User: The target is a LytTr DNA-binding domain-containing protein from Arcicella, possibly just one domain of it: MNTVNDLSISKLNLYVYKSKIQIDISNIIMLEAQVNYTIIYLKNGKKMMVSKTLKSFEELLLNYRFYRIHRAFLINSEHLQAYDSTLGQARLTNDYTVSTSRRKKEFFEKQMNRASLTSIKALIS

The starting binder is a nanobody, numbered sequentially along its chain: EVQLVESGGGLVQAGESLRLSCAASGSIGFILVMGWYRQPPGKQREGVAAITGKGTTAYAESVKGRFAISKANAKNTVYLQMNSLRPEDTAVYYCKVISVRGEYWGQGTQVTVSS

Here is the predicted structure of the unmutated complex.
Amino acid sequence: MNTVNDLSISKLNLYVYKSKIQIDISNIIMLEAQVNYTIIYLKNGKKMMVSKTLKSFEELLLNYRFYRIHRAFLINSEHLQAYDSTLGQARLTNDYTVSTSRRKKEFFEKQMNRASLTSIKALIS
Amino acid sequence: EVQLVESGGGLVQAGESLRLSCAASGSIGFILVMGWYRQPPGKQREGVAAITGKGTTAYAESVKGRFAISKANAKNTVYLQMNSLRPEDTAVYYCKVISVRGEYWGQGTQVTVSS
């Protein structure tokens, strides 16, 4: 990742009540499933409620490094600040804390470990 | 703002030791790998040693058994203990951090090993 490839800002386009709403993907900390909607947590502290399933957001964000770490939470890894593997807890921007579900914990940790090992091989090869 | 602050370089005699440190600060994000590169005079930058968050290490063949990498997770700090230094270890040593947000480089610290 670099800062300047970056003159092209990645945006998520949503149509709500016939209006187009654009969200800068880098501002999304995480998404939370509710019974009838999804809450989008933004870096500036604001929340958006959208009548779309968390699964549909996973599909919309497929090309970005979001991880479903709980049946109710999709997190943006760019906002991951710390992870406690003993507790299965992720700390995100704005001090949000999300626990991994038991089923998703191993998969998420495997993905993060794989990224680390790929990075170490590239560094020393 | 992200900062990598390197220290510990200097001039030493062959056979002596040095310890480099690099502290990462600012909004660097979750760190995947920390490590060291070096650029010998007139040569390309080469990887020296790296460590993951879980503590997996890797070393360039030329430094195995002489250099040891370690970290202090609470301080986002990586260390390079360089023992049995040789003139060919003379280089500018660069800290590198790879996080979920990207790749970051330190400013470099000079290590000079005289024979």

Where do they meet?

Advisor: The site is mostly helical. The nanobody's CDR2 and framework Y37 lie along target residues S116 to I124, with help from CDR1 and CDR3. Binder F30 sits against target L80 to Y83 and M112, and binder V100 reaches target R65 and S77. All structures and outcomes here are computed predictions, untested by experiment.

User: What does G29N+F30L in CDR1 do?

Advisor: The modelled interaction is about the same, so the starting design stays. L30 keeps the backbone hydrogen bond to target L80 but loses the ring's contacts with target Q81, A82, Y83 and M112. N29 adds a hydrogen bond to the backbone of target E78, which may compensate.

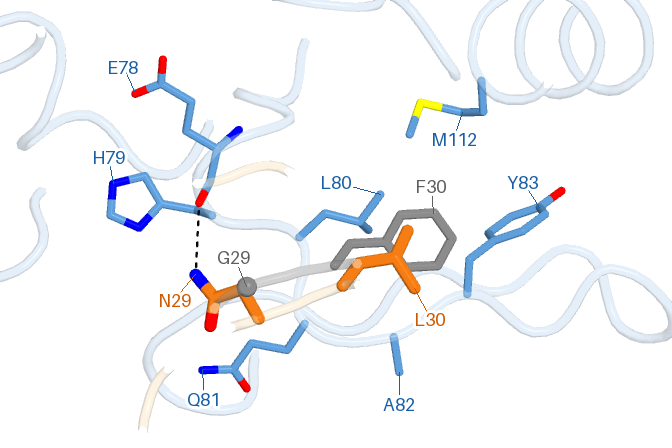
G29N+F30L near target E78, L80 and Y83, with old side chains gray, new ones orange and target residues blue. These views use one predicted model apiece and draw its polar contacts as dashes; the text follows the consensus of the predictions, so the two can differ.

User: What about F30Y+T56I+E103D, one replacement in each CDR?

Advisor: The calculation favors it, making it the best design so far. Y30 holds on to target L80, A82 and M112, though not Q81 or Y83. I56 only grazes target L117, where threonine packed, and position 103 has no lasting contact either way. Binder L32 and K54 gain contacts with target A115 and N113, respectively. No single replacement can take the credit.

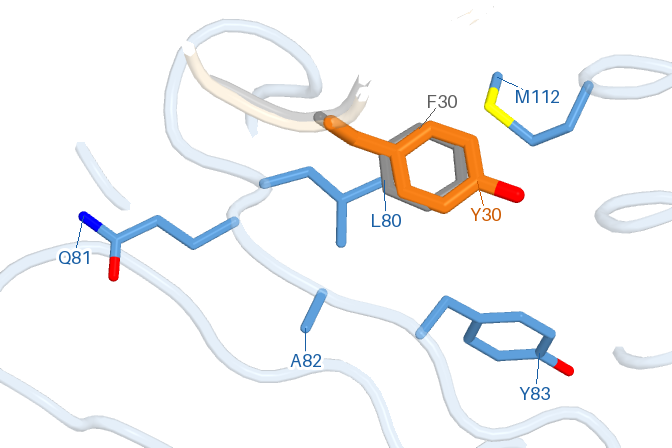
F30Y beside target L80, A82, Y83 and M112.

User: From there, how does G29S+V33W+K54Q fare?

Advisor: It is strongly disfavored, and the nanobody can no longer be placed reliably. In CDR1, V33 fitted against target S116, S119 and I120, where tryptophan may be too bulky. But G29 lay near target L80 and K54 met target N113, so the cause is uncertain.

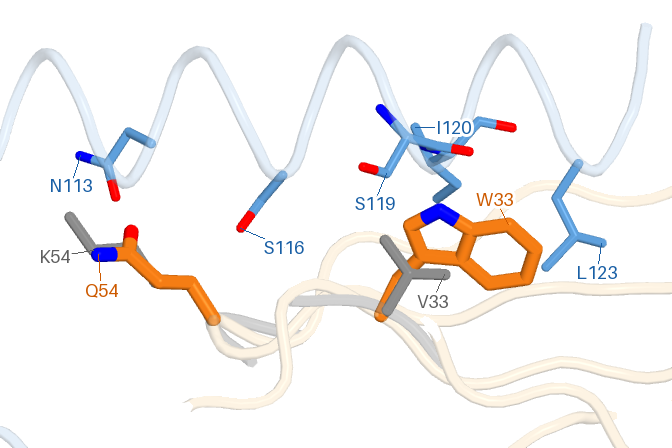
V33W+K54Q laid onto the earlier design's pose, near target N113, S116, S119 and I120.

User: And Y30I alone?

Advisor: The modelled interaction gets much weaker, with no dependable arrangement of the complex. Y30 lay against target L80, A82 and M112 and made a backbone hydrogen bond to L80. Isoleucine branches close to the backbone and may disturb both the packing and that bond.

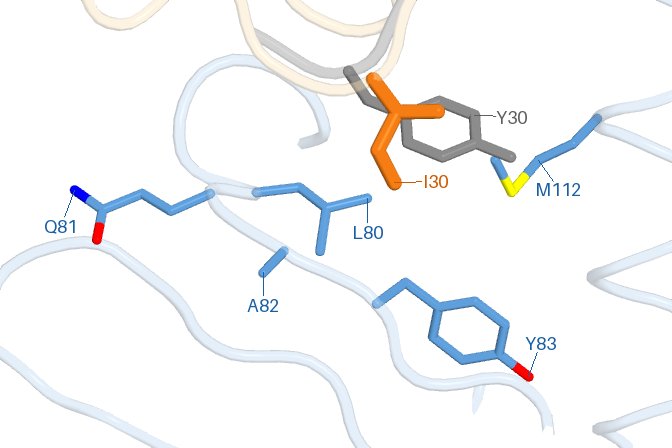
Y30I beside target L80, A82 and M112.

User: What happens with I98Q in CDR3?

Advisor: The calculation disfavors it. Glutamine hydrogen-bonds to target S119, where isoleucine packed, and binder V33 loses target I120. The new bond apparently does not repay the lost nonpolar fit.

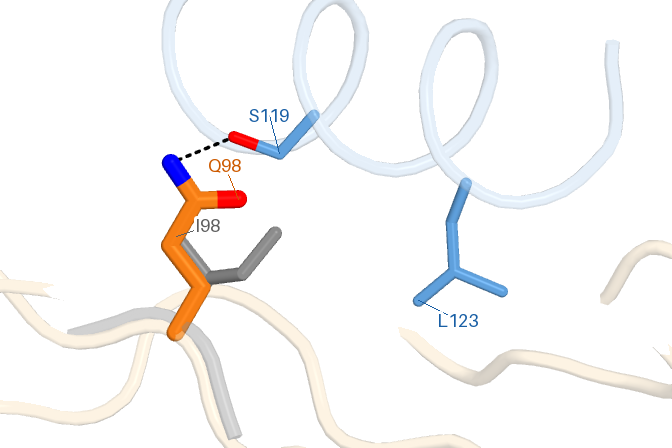
I98Q near target S119 and L123.

User: How about I51T+K54M in CDR2?

Advisor: This design is disfavored by the calculation. Position 51 only skims target I120 before and after, while M54 loosens lysine's contact with target N113. That loss may matter, or threonine may support the loop less well.

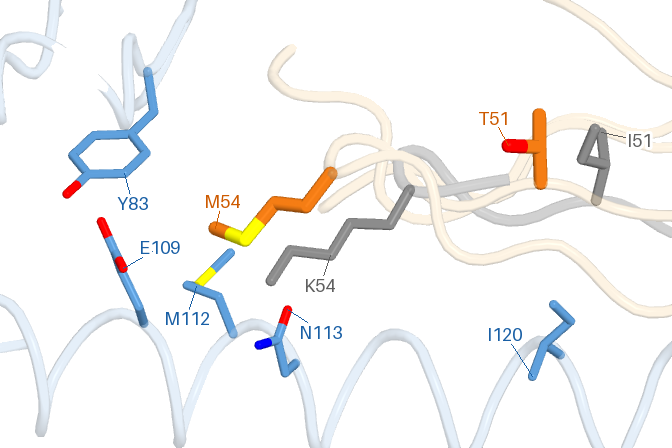
I51T+K54M near target M112, N113 and I120.

User: What does K54R+I56V+I98G do?

Advisor: It weakens the modelled interaction. R54 hardly reaches target N113, and V56 remains marginal against target L117 and I120. Glycine removes the side chain that met target S119, while binder V33 loses target S116. Thinner packing along the helix is a plausible cause.

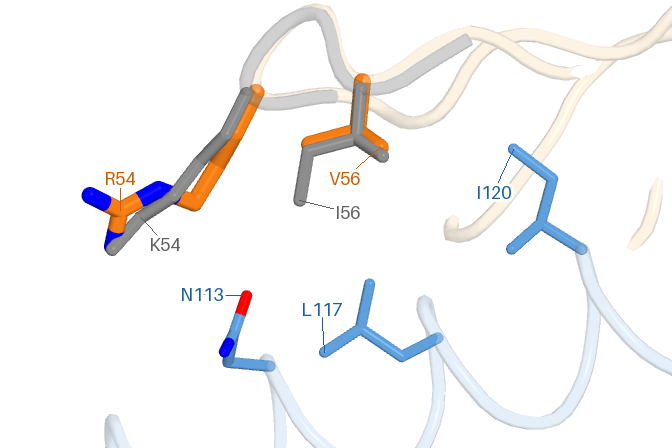
K54R+I56V near target N113, L117 and I120.

User: And G35L+R101Q, in CDR1 and CDR3?

Advisor: The modelled interaction gets weaker. Q101 keeps the hydrogen bond to target E78's backbone and removes a positive charge near target K43, which looks harmless. L35 presses against target L123, but binder Y37 loses its hydrogen bond to that residue and binder A50 its contact with it. Binder V33 also loses target I120, so leucine may be nudging the helix away.

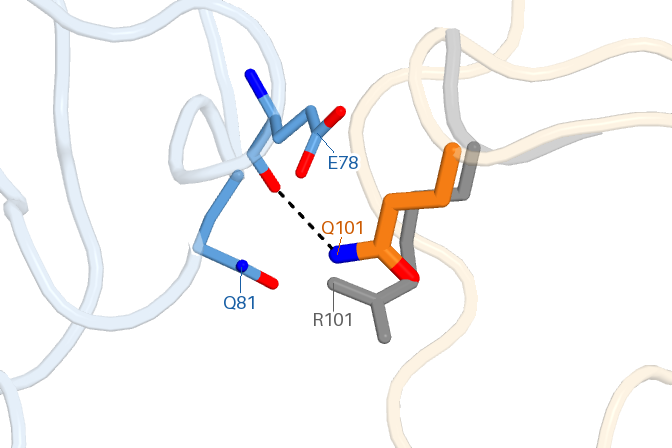
R101Q near target E78 and Q81.

User: How does G29Q+Y30T fare?

Advisor: The calculation strongly disfavors it and yields no trustworthy placement. The ring against target L80, A82 and M112 is gone, along with a flexible glycine. Threonine branches as isoleucine does and may share its problem, though this pair cannot isolate that.

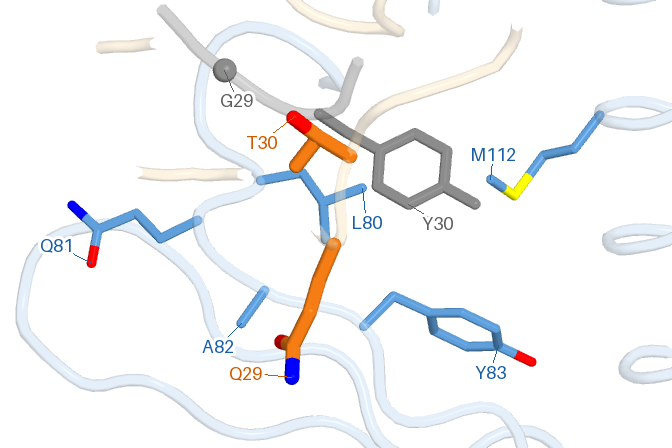
G29Q+Y30T beside target L80, Q81, A82 and M112.

User: What about V100W in CDR3?

Advisor: The modelled interaction gets stronger, and this becomes the best design so far. Valine's side chain met only target S77. Tryptophan keeps that contact and the backbone hydrogen bond to target R65, and extends to target Y67, L80, F108, M112 and A115. Covering this largely hydrophobic patch probably outweighs binder R101's lost hydrogen bond to target E78.

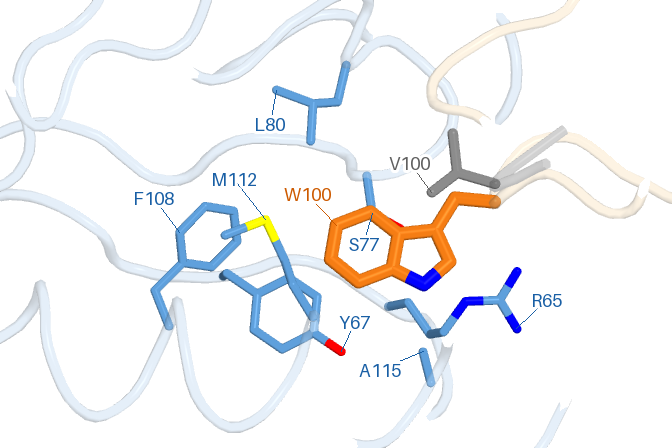
V100W among target R65, Y67, S77, L80, F108, M112 and A115.

User: With that in place, what does L32I in CDR1 do?

Advisor: It is disfavored by the calculation. Both isomers rest against target A115 and S116, and binder Y30 even gains target Q81, so the contacts do not explain the result.

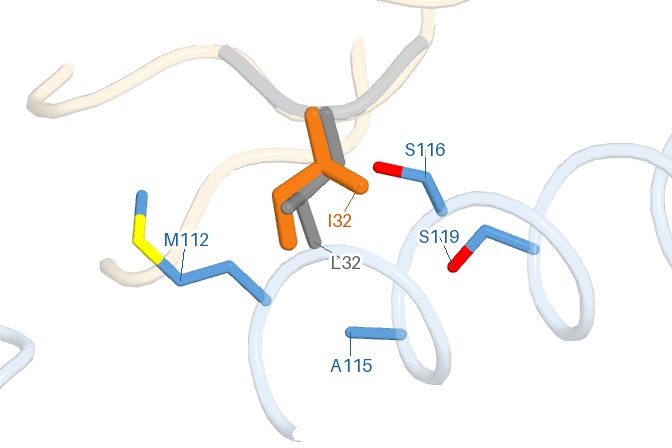
L32I near target A115 and S116.

User: And S27D, also in CDR1?

Advisor: The modelled interaction is essentially unchanged, so S27 stays. Serine had no steady partner, whereas aspartate hydrogen-bonds to target Q81. Meanwhile binder W100 trades packing against target L80 and F108 for R65, perhaps cancelling any gain.

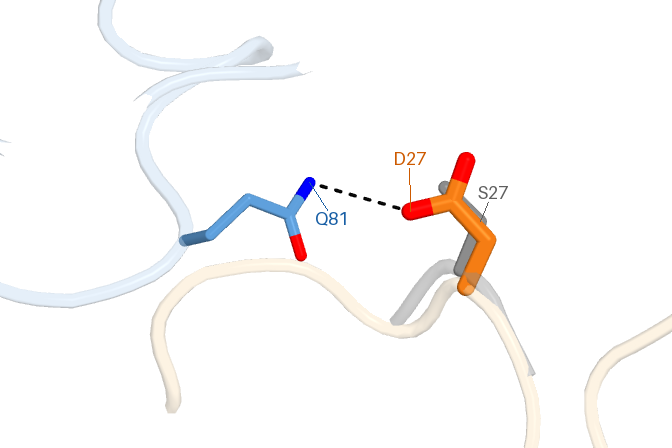
S27D beside target Q81.

User: What happens with A50L in CDR2?

Advisor: The modelled interaction becomes far weaker. Alanine nestled against target I120, L123 and I124. Leucine loses I124, as does binder A58, and binder Y37 loses both its packing and its hydrogen bond with target L123. The helix seems to need a small residue here to sit close.

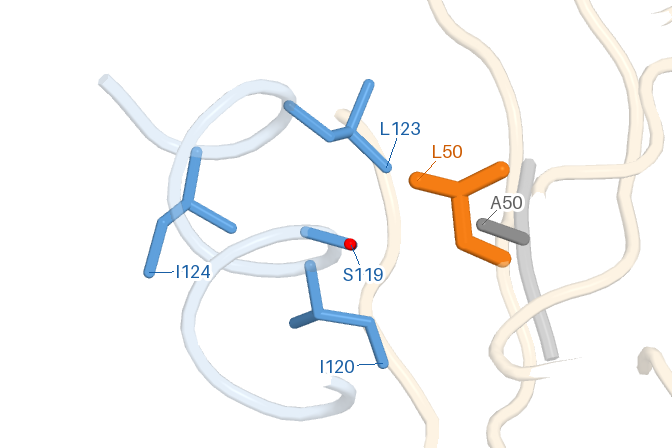
A50L among target I120, L123 and I124.

User: How about W100Y+R101A?

Advisor: The pair is favored by the calculation and becomes the best design so far. Y100 covers much the same patch, losing target F108 and exchanging the backbone hydrogen bond to target R65 for packing. A101 just brushes target E78 and removes the positive charge near target K43. Less repulsion may help, but the two effects cannot be separated.

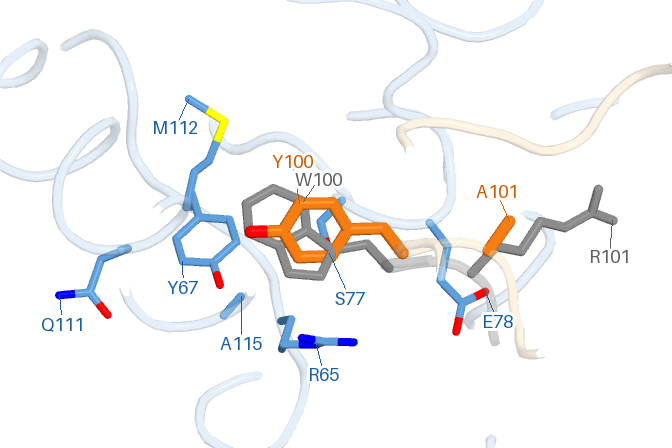
W100Y+R101A near target R65, Y67, S77, E78 and M112.

User: On that design, what does Y30Q+I51T do?

Advisor: The calculation strongly disfavors it, leaving the complex poorly defined. Y30 by now contacts target Y83 as well as L80, A82 and M112, a surface that polar glutamine probably covers badly. I51 is peripheral to target I120, but its replacement may contribute.

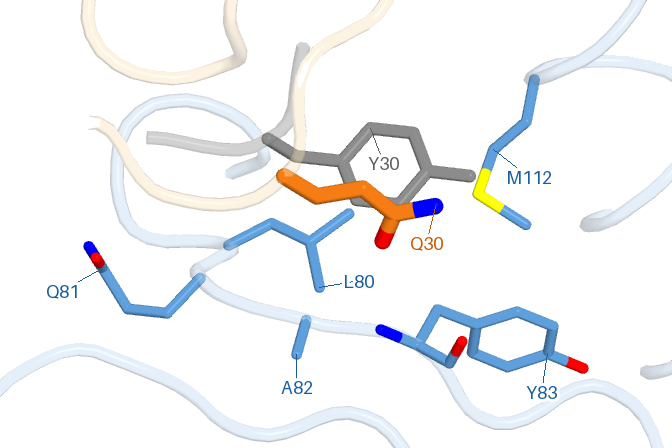
Y30Q laid onto the earlier design's pose, beside target L80, A82, Y83 and M112.

User: And Y30R+I51L+A58P?

Advisor: The modelled interaction is much weaker, with no reliable binding geometry. Arginine brings charge to the ring's mostly nonpolar site. Proline may distort CDR2 where A58 met target I120 and I124, and L51 alters a residue with little target contact. Any of them could contribute.

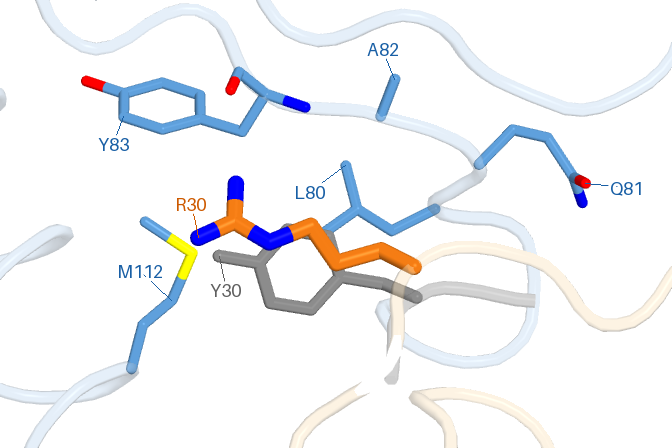
Y30R laid onto the earlier design's pose, beside target L80, A82, Y83 and M112.

User: How does L32E fare?

Advisor: The calculation disfavors it. Glutamate keeps the backbone hydrogen bond to target S116 and adds a salt bridge to target R65 and a hydrogen bond to target S119. However, leucine's packing against target A115 and S116 disappears, and binder Y100 loses target M112 and A115. Nonpolar fit appears to be worth more here.

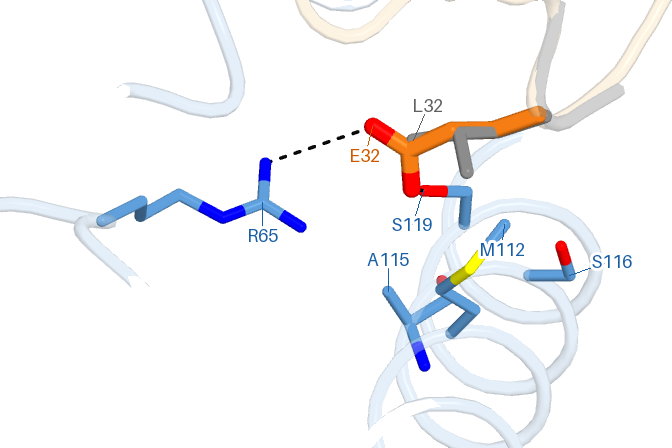
L32E near target R65, A115, S116 and S119.

User: What about Y30W?

Advisor: The modelled interaction holds about level, so Y30 stays. Tryptophan preserves the backbone hydrogen bond to target L80 and the packing against target L80, A82, Y83 and M112, suggesting that either ring suits this surface.

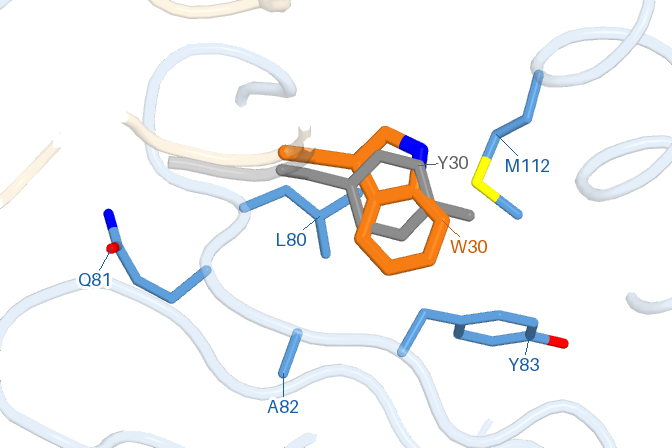
Y30W beside target L80, A82, Y83 and M112.

User: Which design is best overall?

Advisor: It carries F30Y+T56I+V100Y+R101A+E103D. The calculation favors it far above the start, and its interface is predicted with confidence.

Its sequence is: EVQLVESGGGLVQAGESLRLSCAASGSIGYILVMGWYRQPPGKQREGVAAITGKGITAYAESVKGRFAISKANAKNTVYLQMNSLRPEDTAVYYCKVISYAGDYWGQGTQVTVSS

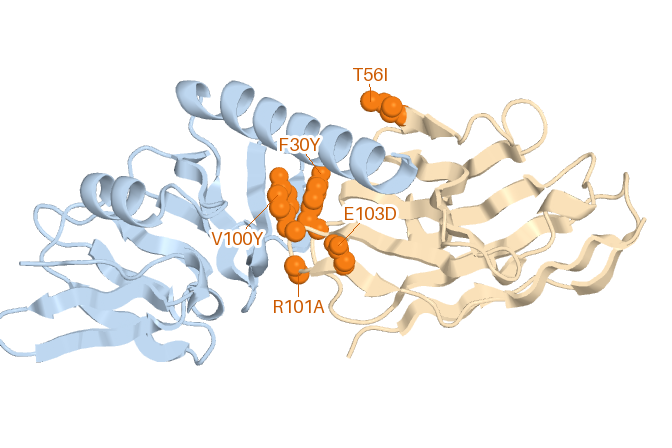
The final complex, with the target pale blue, the binder pale orange and side chains that differ from the start as orange spheres.

User: What does this target want from a binder?

Advisor: The predictions favor aromatic side chains at binder positions 30 and 100. The first lies against target L80, A82, Y83 and M112, with a backbone hydrogen bond to L80. Tyrosine and tryptophan do about equally well there, and leucine is tolerated alongside G29N, but designs with isoleucine, threonine, glutamine or arginine fare far worse. The second covers the patch around target Y67, L80, M112 and A115, and does best as tyrosine paired with a neutral A101.

Along the target helix from A115 to I124, the predictions favor close nonpolar packing by binder L32, V33 and I98, a small residue at 50 and probably 35, and an undisturbed hydrogen bond from binder Y37 to target L123. They disfavor crowding that helix, or giving up packing at 32 or 98 for new polar bonds.